Scientist: The target, a calcium-binding protein from an unclassified Bacteroidota bacterium, has a helical histidine ringed by side chains from our 72-residue minibinder.

The target sequence is MTKSKKEEIQHRIDYEIIVDAYGDHEVKMGWYYYMEEKLNFPFTATVEIEKRNGGKEMKKVEVLKMTGDEAFGEDMRVGVAFGEYIFEVPLLSLKNIEADEGTLEAMGDWRYWKGDIEFD

The starting binder is NKYELEFKEYTKRFYKRIYNFTKEKKEEIKNSSSKKNIEELKEEIPKFIIKQFKKYKVLKIFLGKLAKKEAQ

The predicted pose of the binder on its target:
């Protein structure tokens, strides 16, 4: 990530996402609203799934929605579909996201906020 | 409990924020000589209000659940 892109993300956080937030709960409120408005569901991603034998496998899933109340805490969570199965994963666990630019931008903002971004 | 108090304090700031934004935009409209600028400013008011109410609902649900958990 370039320094200029980092500054754009920080500006968006400060002046759009958490603007006027008082305390941790209003910060989380701002992020939940921003992500729900910006993420264009459905989109495709890859998640790591633990197999019955204890091994791990990367599976392509359809990301369907934010899961509202139970996932609102420390990490945002999303509902994903793999075939007939629907389950919940952390938003940060999504890999190889295939989505529009707005969704990718919002994911990048969240990763930056959570400290999951490389710095120059 | 403390979450209900937190939400009451937020609600006060919520209404004040809407009032102040609306007042500021109405003043900008009065001082504008551009018809295009006036129409843009008029559209900003309802967009801002809708955004604030959506955020209000999110926080109400979150703090409401925390309040119920503490009461148990």
């Amino acid at each position: 990530m370039t320094k200029s892109k980092k500054e754009e993300i920080q500006h968006r956080i400060d002046y759009e996402i958490i603007v006027d937030a008082y305390g941790d709960h209003e910060v989380k409120m701002g992020w939940y609203y921003y992500m729900e408005e910006k993420l264009n569901f459905p989109f495709t991603a890859t998640v790591e799934i633990e197999k019955r034998n204890g091994g791990k496998e990367m599976k392509k899933v359809e990301v369907l929605k934010m899961t509202g109340d139970e996932a609102f805490g420390e990490d945002m969570r999303v509902g994903v579909a793999f075939g007939e199965y629907i389950f919940e994963v952390p938003l940060l666990s999504l890999k190889n996201i295939e989505a529009d630019e707005g969704t990718l931008e919002a994911m990048g903002d969240w990763r930056y906020w959570k400290g999951d971004i490389e710095f120059d | 409990n403390k979450y209900e108090l937190e939400f009451k304090e937020y609600t006060k700031r919520f209404y004040k924020r809407i009032y102040n934004f609306t007042k500021e935009k109405k003043e900008e409209i009065k001082n504008s000589s551009s018809k295009k600028n006036i129409e843009e400013l008029k559209e900003e008011i309802p967009k801002f209000i809708i955004k604030q109410f959506k955020k209000y609902k999110v926080l109400k649900i979150f703090l409401g659940k925390l309040a119920k958990k503490e009461a148990q």

How do they meet?

Colleague: That histidine is H25, touched by the binder's Y3 and E6 from helix 1 and L59, L63 and L66 from helix 2. Nearby, the target offers M29, Y32 and Y33 for packing, and D20, E26, E37 and D69 for salt bridges. All structures and effects here are computed, with each effect reflecting how a predicted interface is rated rather than any measurement.

Scientist: Does editing the binder with F62M/K65S increase binding, decrease it or leave it unchanged?

Colleague: Predicted binding increases, so this mutant becomes the current lead. On helix 2, F62 touches only the target's F72, while M62 also reaches H25, K28 and M29. S65 gives up the salt bridge to target D69 and just grazes target E70. A flexible side chain may fit position 62 better than a ring, though either edit could be responsible.

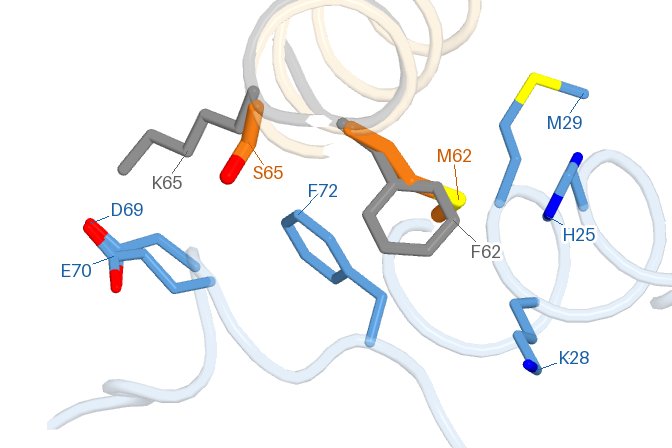
F62M/K65S near target H25, K28, M29, D69 and F72, with old side chains gray, new ones orange and target residues blue. In every panel, a dashed line is a polar contact in that particular model; only those that persist from model to model count as bonds in the text.

Scientist: Does Y10K/R13M/L63Q affect binding?

Colleague: It seems to: predicted binding weakens sharply. In the current lead, Y10 lies against the target's E26 and M29, R13 pairs with E26 and touches Y22, and L63 rests on H25. The mutant has no reliable placement, so I can only infer that losing a ring, a charge and a hydrophobic contact together is too much.

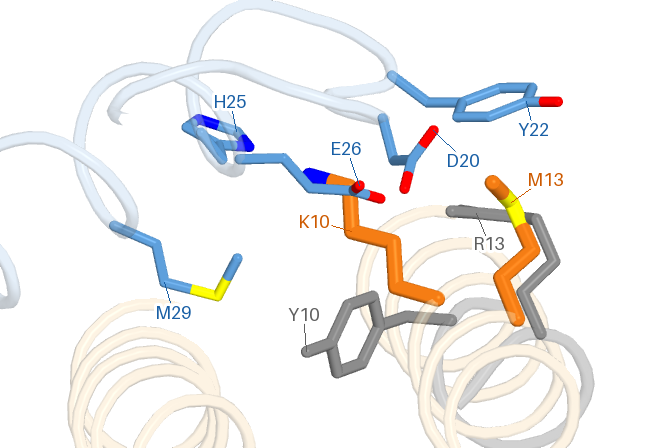
Y10K/R13M overlaid on the lead's pose, beside target Y22, E26 and M29.

Scientist: How does R13L/L59Y/L66F compare with the current lead?

Colleague: It probably underperforms by a wide margin, and the model cannot dock it with confidence. Leucine at 13 cannot form a salt bridge with target E26, and two leucines touching target H25 become bulky rings. Lost charge and crowding are both plausible causes.

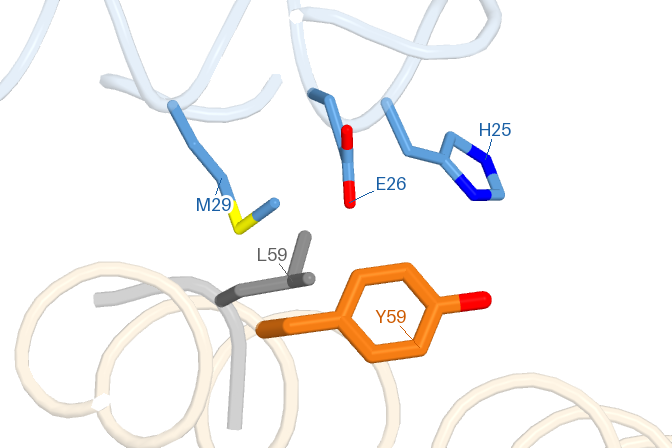
L59Y beside target H25, E26 and M29.

Scientist: Will the target be bound less tightly after L59Y/M62F/S65K?

Colleague: Yes, much less tightly, by the prediction. This is the starting binder with tyrosine at 59. Y59 keeps the target's H25 and M29 and adds E26, while K65 regains target D69. But F62 touches only H25, and binder K54 loses its salt bridge to target E37. The tyrosine may shift the helix, although undoing the earlier gain could also contribute.

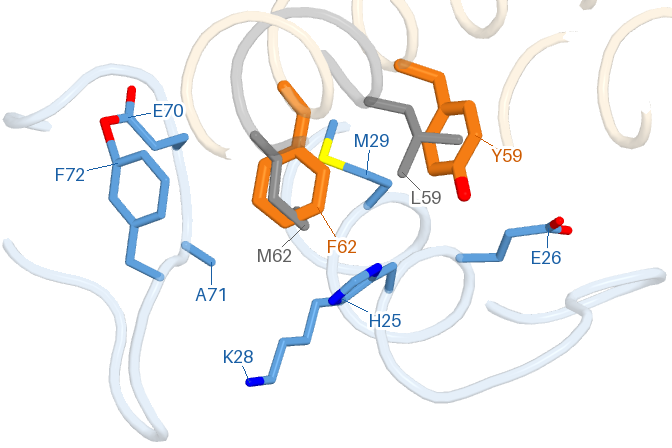
M62F/L59Y among target H25, E26, K28, M29 and F72.

Scientist: What is your best estimate for R13K/I61F?

Colleague: It weakens binding, by this estimate. Like arginine, K13 touches the target's Y22 and pairs with E26. On helix 2, I61 only brushes target F72, whereas F61 lies against G68 and D69. These contacts offer no clear reason for the decline.

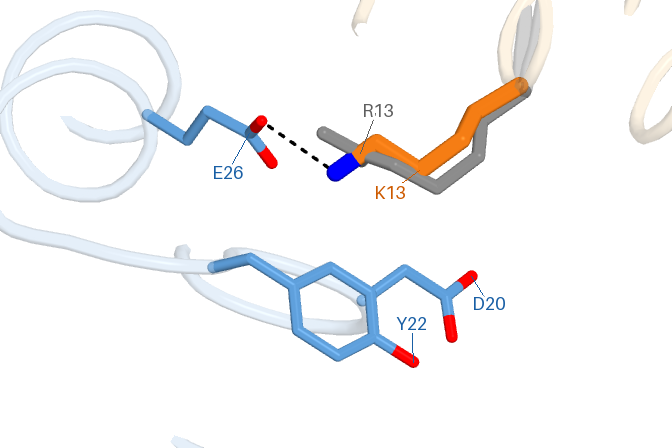
R13K near target D20, Y22 and E26.

Scientist: How would you classify the effect of Y3Q/R13V/V58N?

Colleague: As a large predicted decrease, with no dependable pose. The edits remove Y3's ring from target H25 and R13's charge from target E26, and put a polar amide where V58 meets target M29 and Y32. Any of these could be costly.

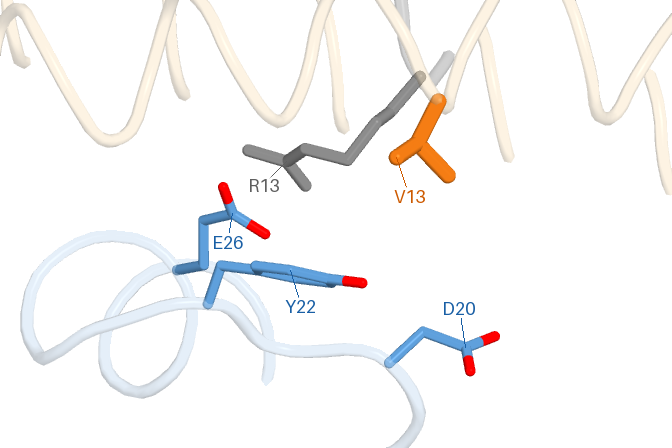
R13V overlaid on the lead's pose, near target D20, Y22 and E26.

Scientist: Does M62L alone make a difference?

Colleague: It doesn't appear to change predicted binding, so methionine stays. Leucine keeps the target's H25 and F72 but loses K28 and M29. Those two contacts therefore look dispensable, and either aliphatic side chain seems to serve.

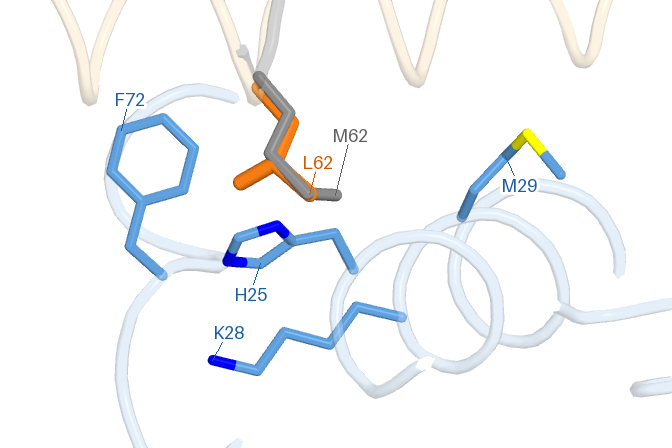
M62L among target H25, K28, M29 and F72.

Scientist: How does V58I measure up?

Colleague: It probably outperforms the current lead, and takes its place. Valine on helix 2 contacts the target's M29 and Y32, and isoleucine extends to Y33 as well. The extra carbon likely fills out this hydrophobic patch while preserving valine's branched shape.

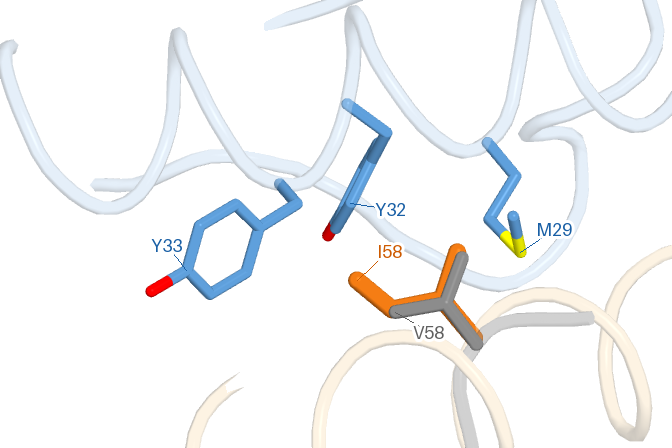
V58I against target M29, Y32 and Y33.

Scientist: Does F48Y loosen the binder's hold?

Colleague: No, the modelled hold is about equally tight, and the edit is not kept. Neither ring at this helix 2 position makes lasting contact with the target, so the added hydroxyl has no partner there.

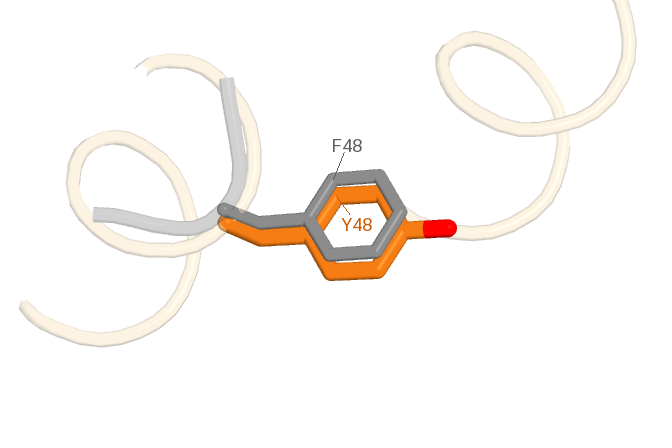
F48Y, with no target residue close enough to show.

Scientist: Would you estimate that Y56R/I61K/E70D strengthens, weakens or preserves binding?

Colleague: It strengthens it, by this estimate, and all three helix 2 edits enter the current lead. I61 has no stable partner, but K61 forms a salt bridge with the target's loop residue E70. The binder's own positions 56 and 70 stay clear of the target before and after.

Binder I58 and M62 now touch target E70 too, and R17 registers its salt bridge to target D20, while Y3 slips from H25 and M62 leaves F72. Lysine beside an acidic loop is the likeliest explanation, but it is not tested alone.

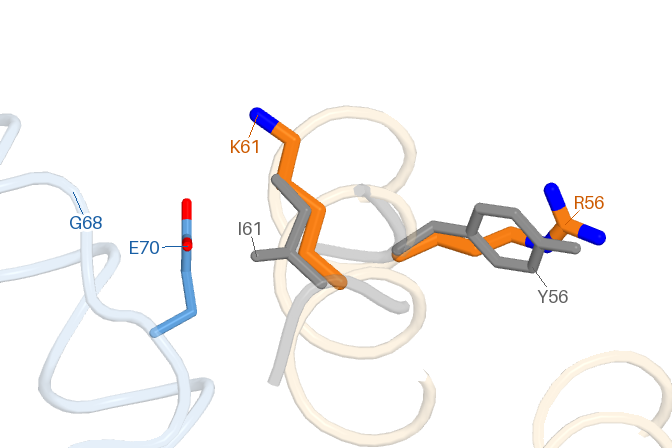
I61K/Y56R, with target G68 and E70.

Scientist: Is binding increased, decreased or unchanged with Y3H/R17E/L63A?

Colleague: Greatly decreased in the prediction, which finds no convincing arrangement. Y3 only skims target H25 by now, but L63 packs against it, and alanine has little reach. R17E turns a salt bridge partner of target D20 into a like charge. Repulsion is a reasonable suspect, alongside the lost packing.

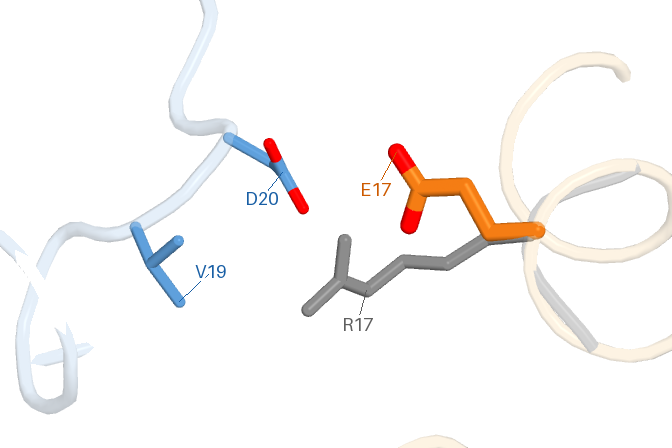
R17E overlaid on the lead's pose, beside target V19 and D20.

Scientist: Does K57E/I58Y/M62L alter binding?

Colleague: It seems to: modelled binding weakens. Position 57 stays off the target. Y58 gains a hydrogen bond to the target's E36 but loses M29, L62 lets go of K28 and M29, and binder L66 loses target A71. Since M62L alone is neutral in an earlier lead, I suspect the tyrosine fits poorly, though the charge reversal at 57 could matter.

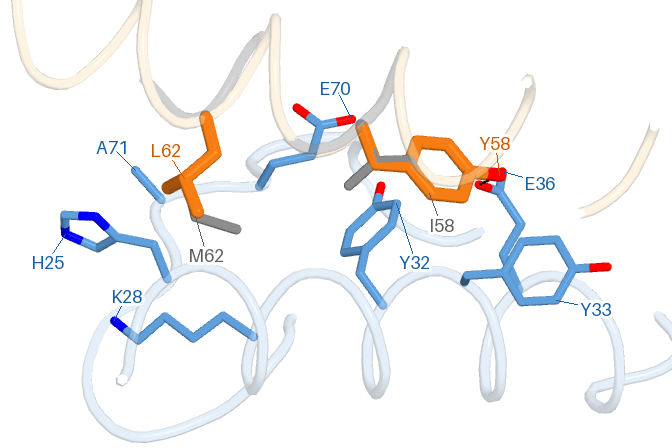
M62L/I58Y near target H25, K28, Y32, Y33 and E36.

Scientist: How do you rate K12I against the current lead?

Colleague: It probably matches it, so lysine stays. Neither side chain at this helix 1 position engages the target, unlike its neighbor R13.

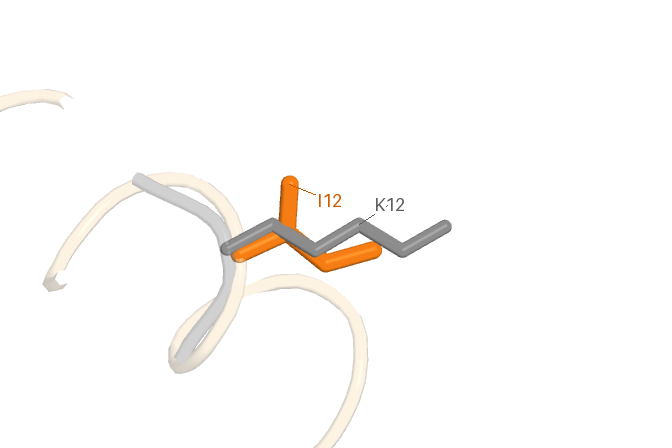
K12I, with no target residue within drawing range.

Scientist: Will K54Y/L59R/M62N make binding less tight?

Colleague: Yes, far less tight in the model, and the pose becomes uncertain. K54 normally lies along the target's Y33 and pairs with E37, a salt bridge tyrosine cannot make. L59 and M62 both cover target H25 and M29, where charged or polar replacements are probably hard to bury.

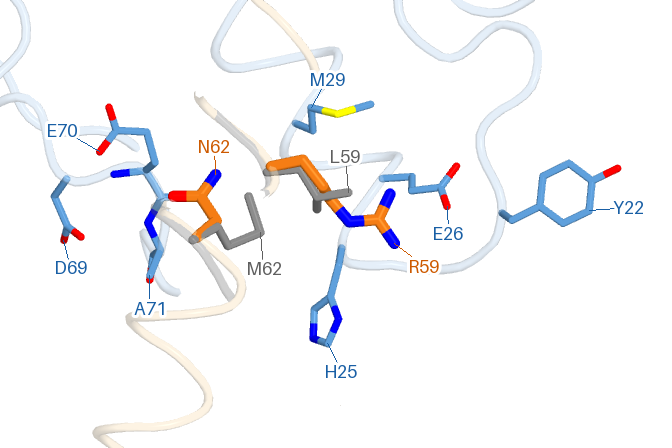
M62N/L59R overlaid on the lead's pose, near target H25, E26, M29 and E70.

Scientist: What would you estimate for I58T?

Colleague: It weakens binding greatly, by this estimate. Threonine retains the target's M29 and Y32 but loses Y33 and E70. Similarly sized valine also misses Y33 yet is tolerated in earlier designs, so the hydroxyl in a hydrophobic patch probably adds to the cost.

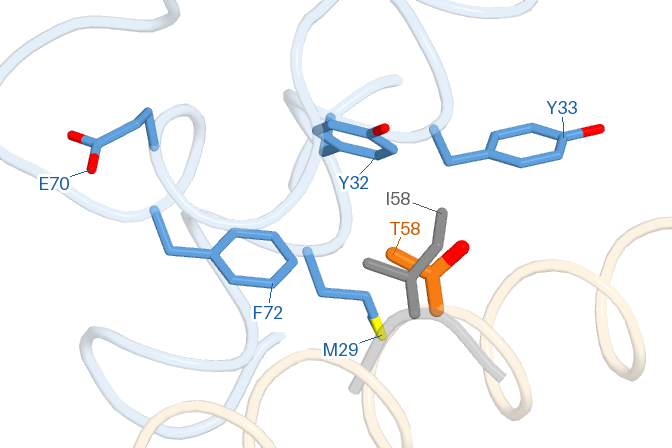
I58T near target M29, Y32, Y33 and E70.

Scientist: Which way does I58L/L59F/K61I move binding?

Colleague: Predicted binding decreases. L58 keeps the target's M29, Y32 and Y33 but loses E70, and I61 gives up the salt bridge there. F59 adds target E26 to H25 and M29. Binder M62 trades target K28 and A71 for F72, and K54 loses E37. That last bridge also disappears in the posed Y59 mutant, suggesting that a ring at 59 displaces the helix.

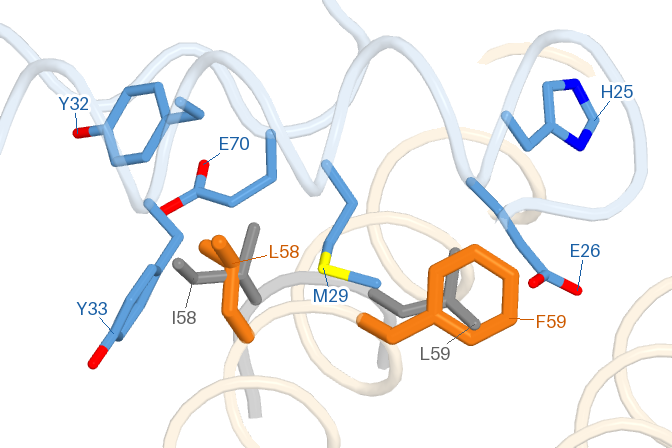
I58L/L59F among target H25, E26, M29, Y32 and Y33.

Scientist: Does Y3W/E6F/L59A have an effect?

Colleague: It seems to: predicted binding weakens severely. W3 contacts the target's H25 more fully than Y3, and F6 touches H25 and M29, but E6's hydrogen bond to H25 is gone. A59 keeps only M29. Binder R17 switches from target D20 to E26, K55 leaves M29, I58 leaves E70, and M62 picks up F72. The added rings apparently cannot compensate for the lost hydrogen bond and leucine packing.

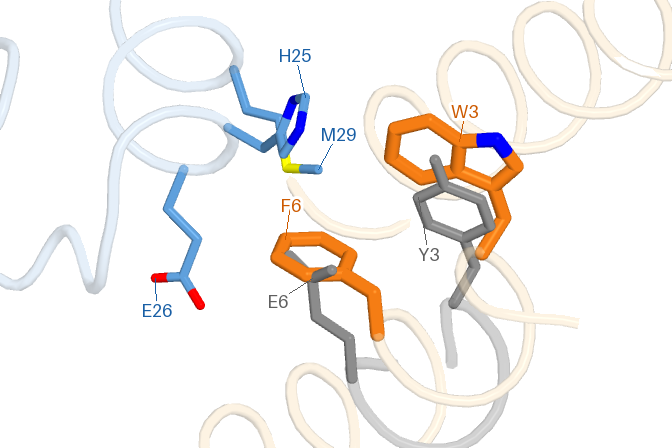
E6F/Y3W beside target H25, E26 and M29.

Scientist: Which design comes out best overall?

Colleague: The one carrying Y56R/V58I/I61K/F62M/K65S/E70D. It is predicted to bind far better than the start, with a confidently modelled interface.

Its sequence is NKYELEFKEYTKRFYKRIYNFTKEKKEEIKNSSSKKNIEELKEEIPKFIIKQFKKRKILKKMLGSLAKKDAQ

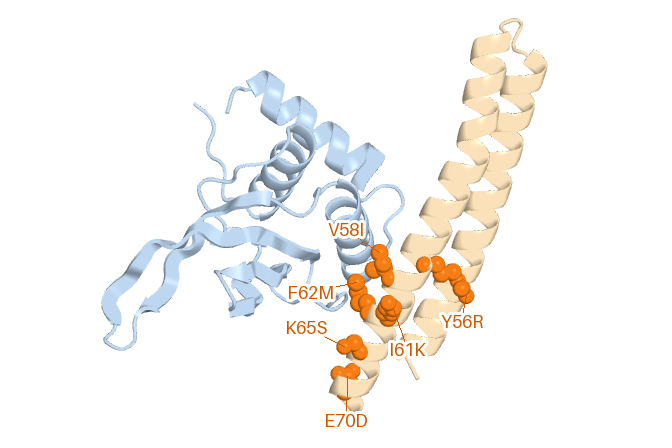
The final complex, with the target pale blue, the binder pale orange and side chains that differ from the start as orange spheres.

Scientist: So what does this target want from a binder?

Colleague: The predictions favor aliphatic side chains from helix 2 over the target's H25, M29, Y32 and Y33: isoleucine at 58, methionine or leucine at 62, and leucines at 59, 63 and 66. Binder Y10, K51 and K55 extend that packing, and E6 hydrogen bonds to target H25.

Around this core, they favor positive charges facing the target's acids: R13 to E26, R17 to D20, K54 to E37 and K61 to E70. The bridge to target D69 appears expendable.

They disfavor polar side chains at 58, and the mutants with rings, arginine or alanine at 59, an acid at 17 or a replacement for R13 all fare worse. The evidence is firmest for isoleucine over valine or threonine at 58, because most other preferences rest on combined edits.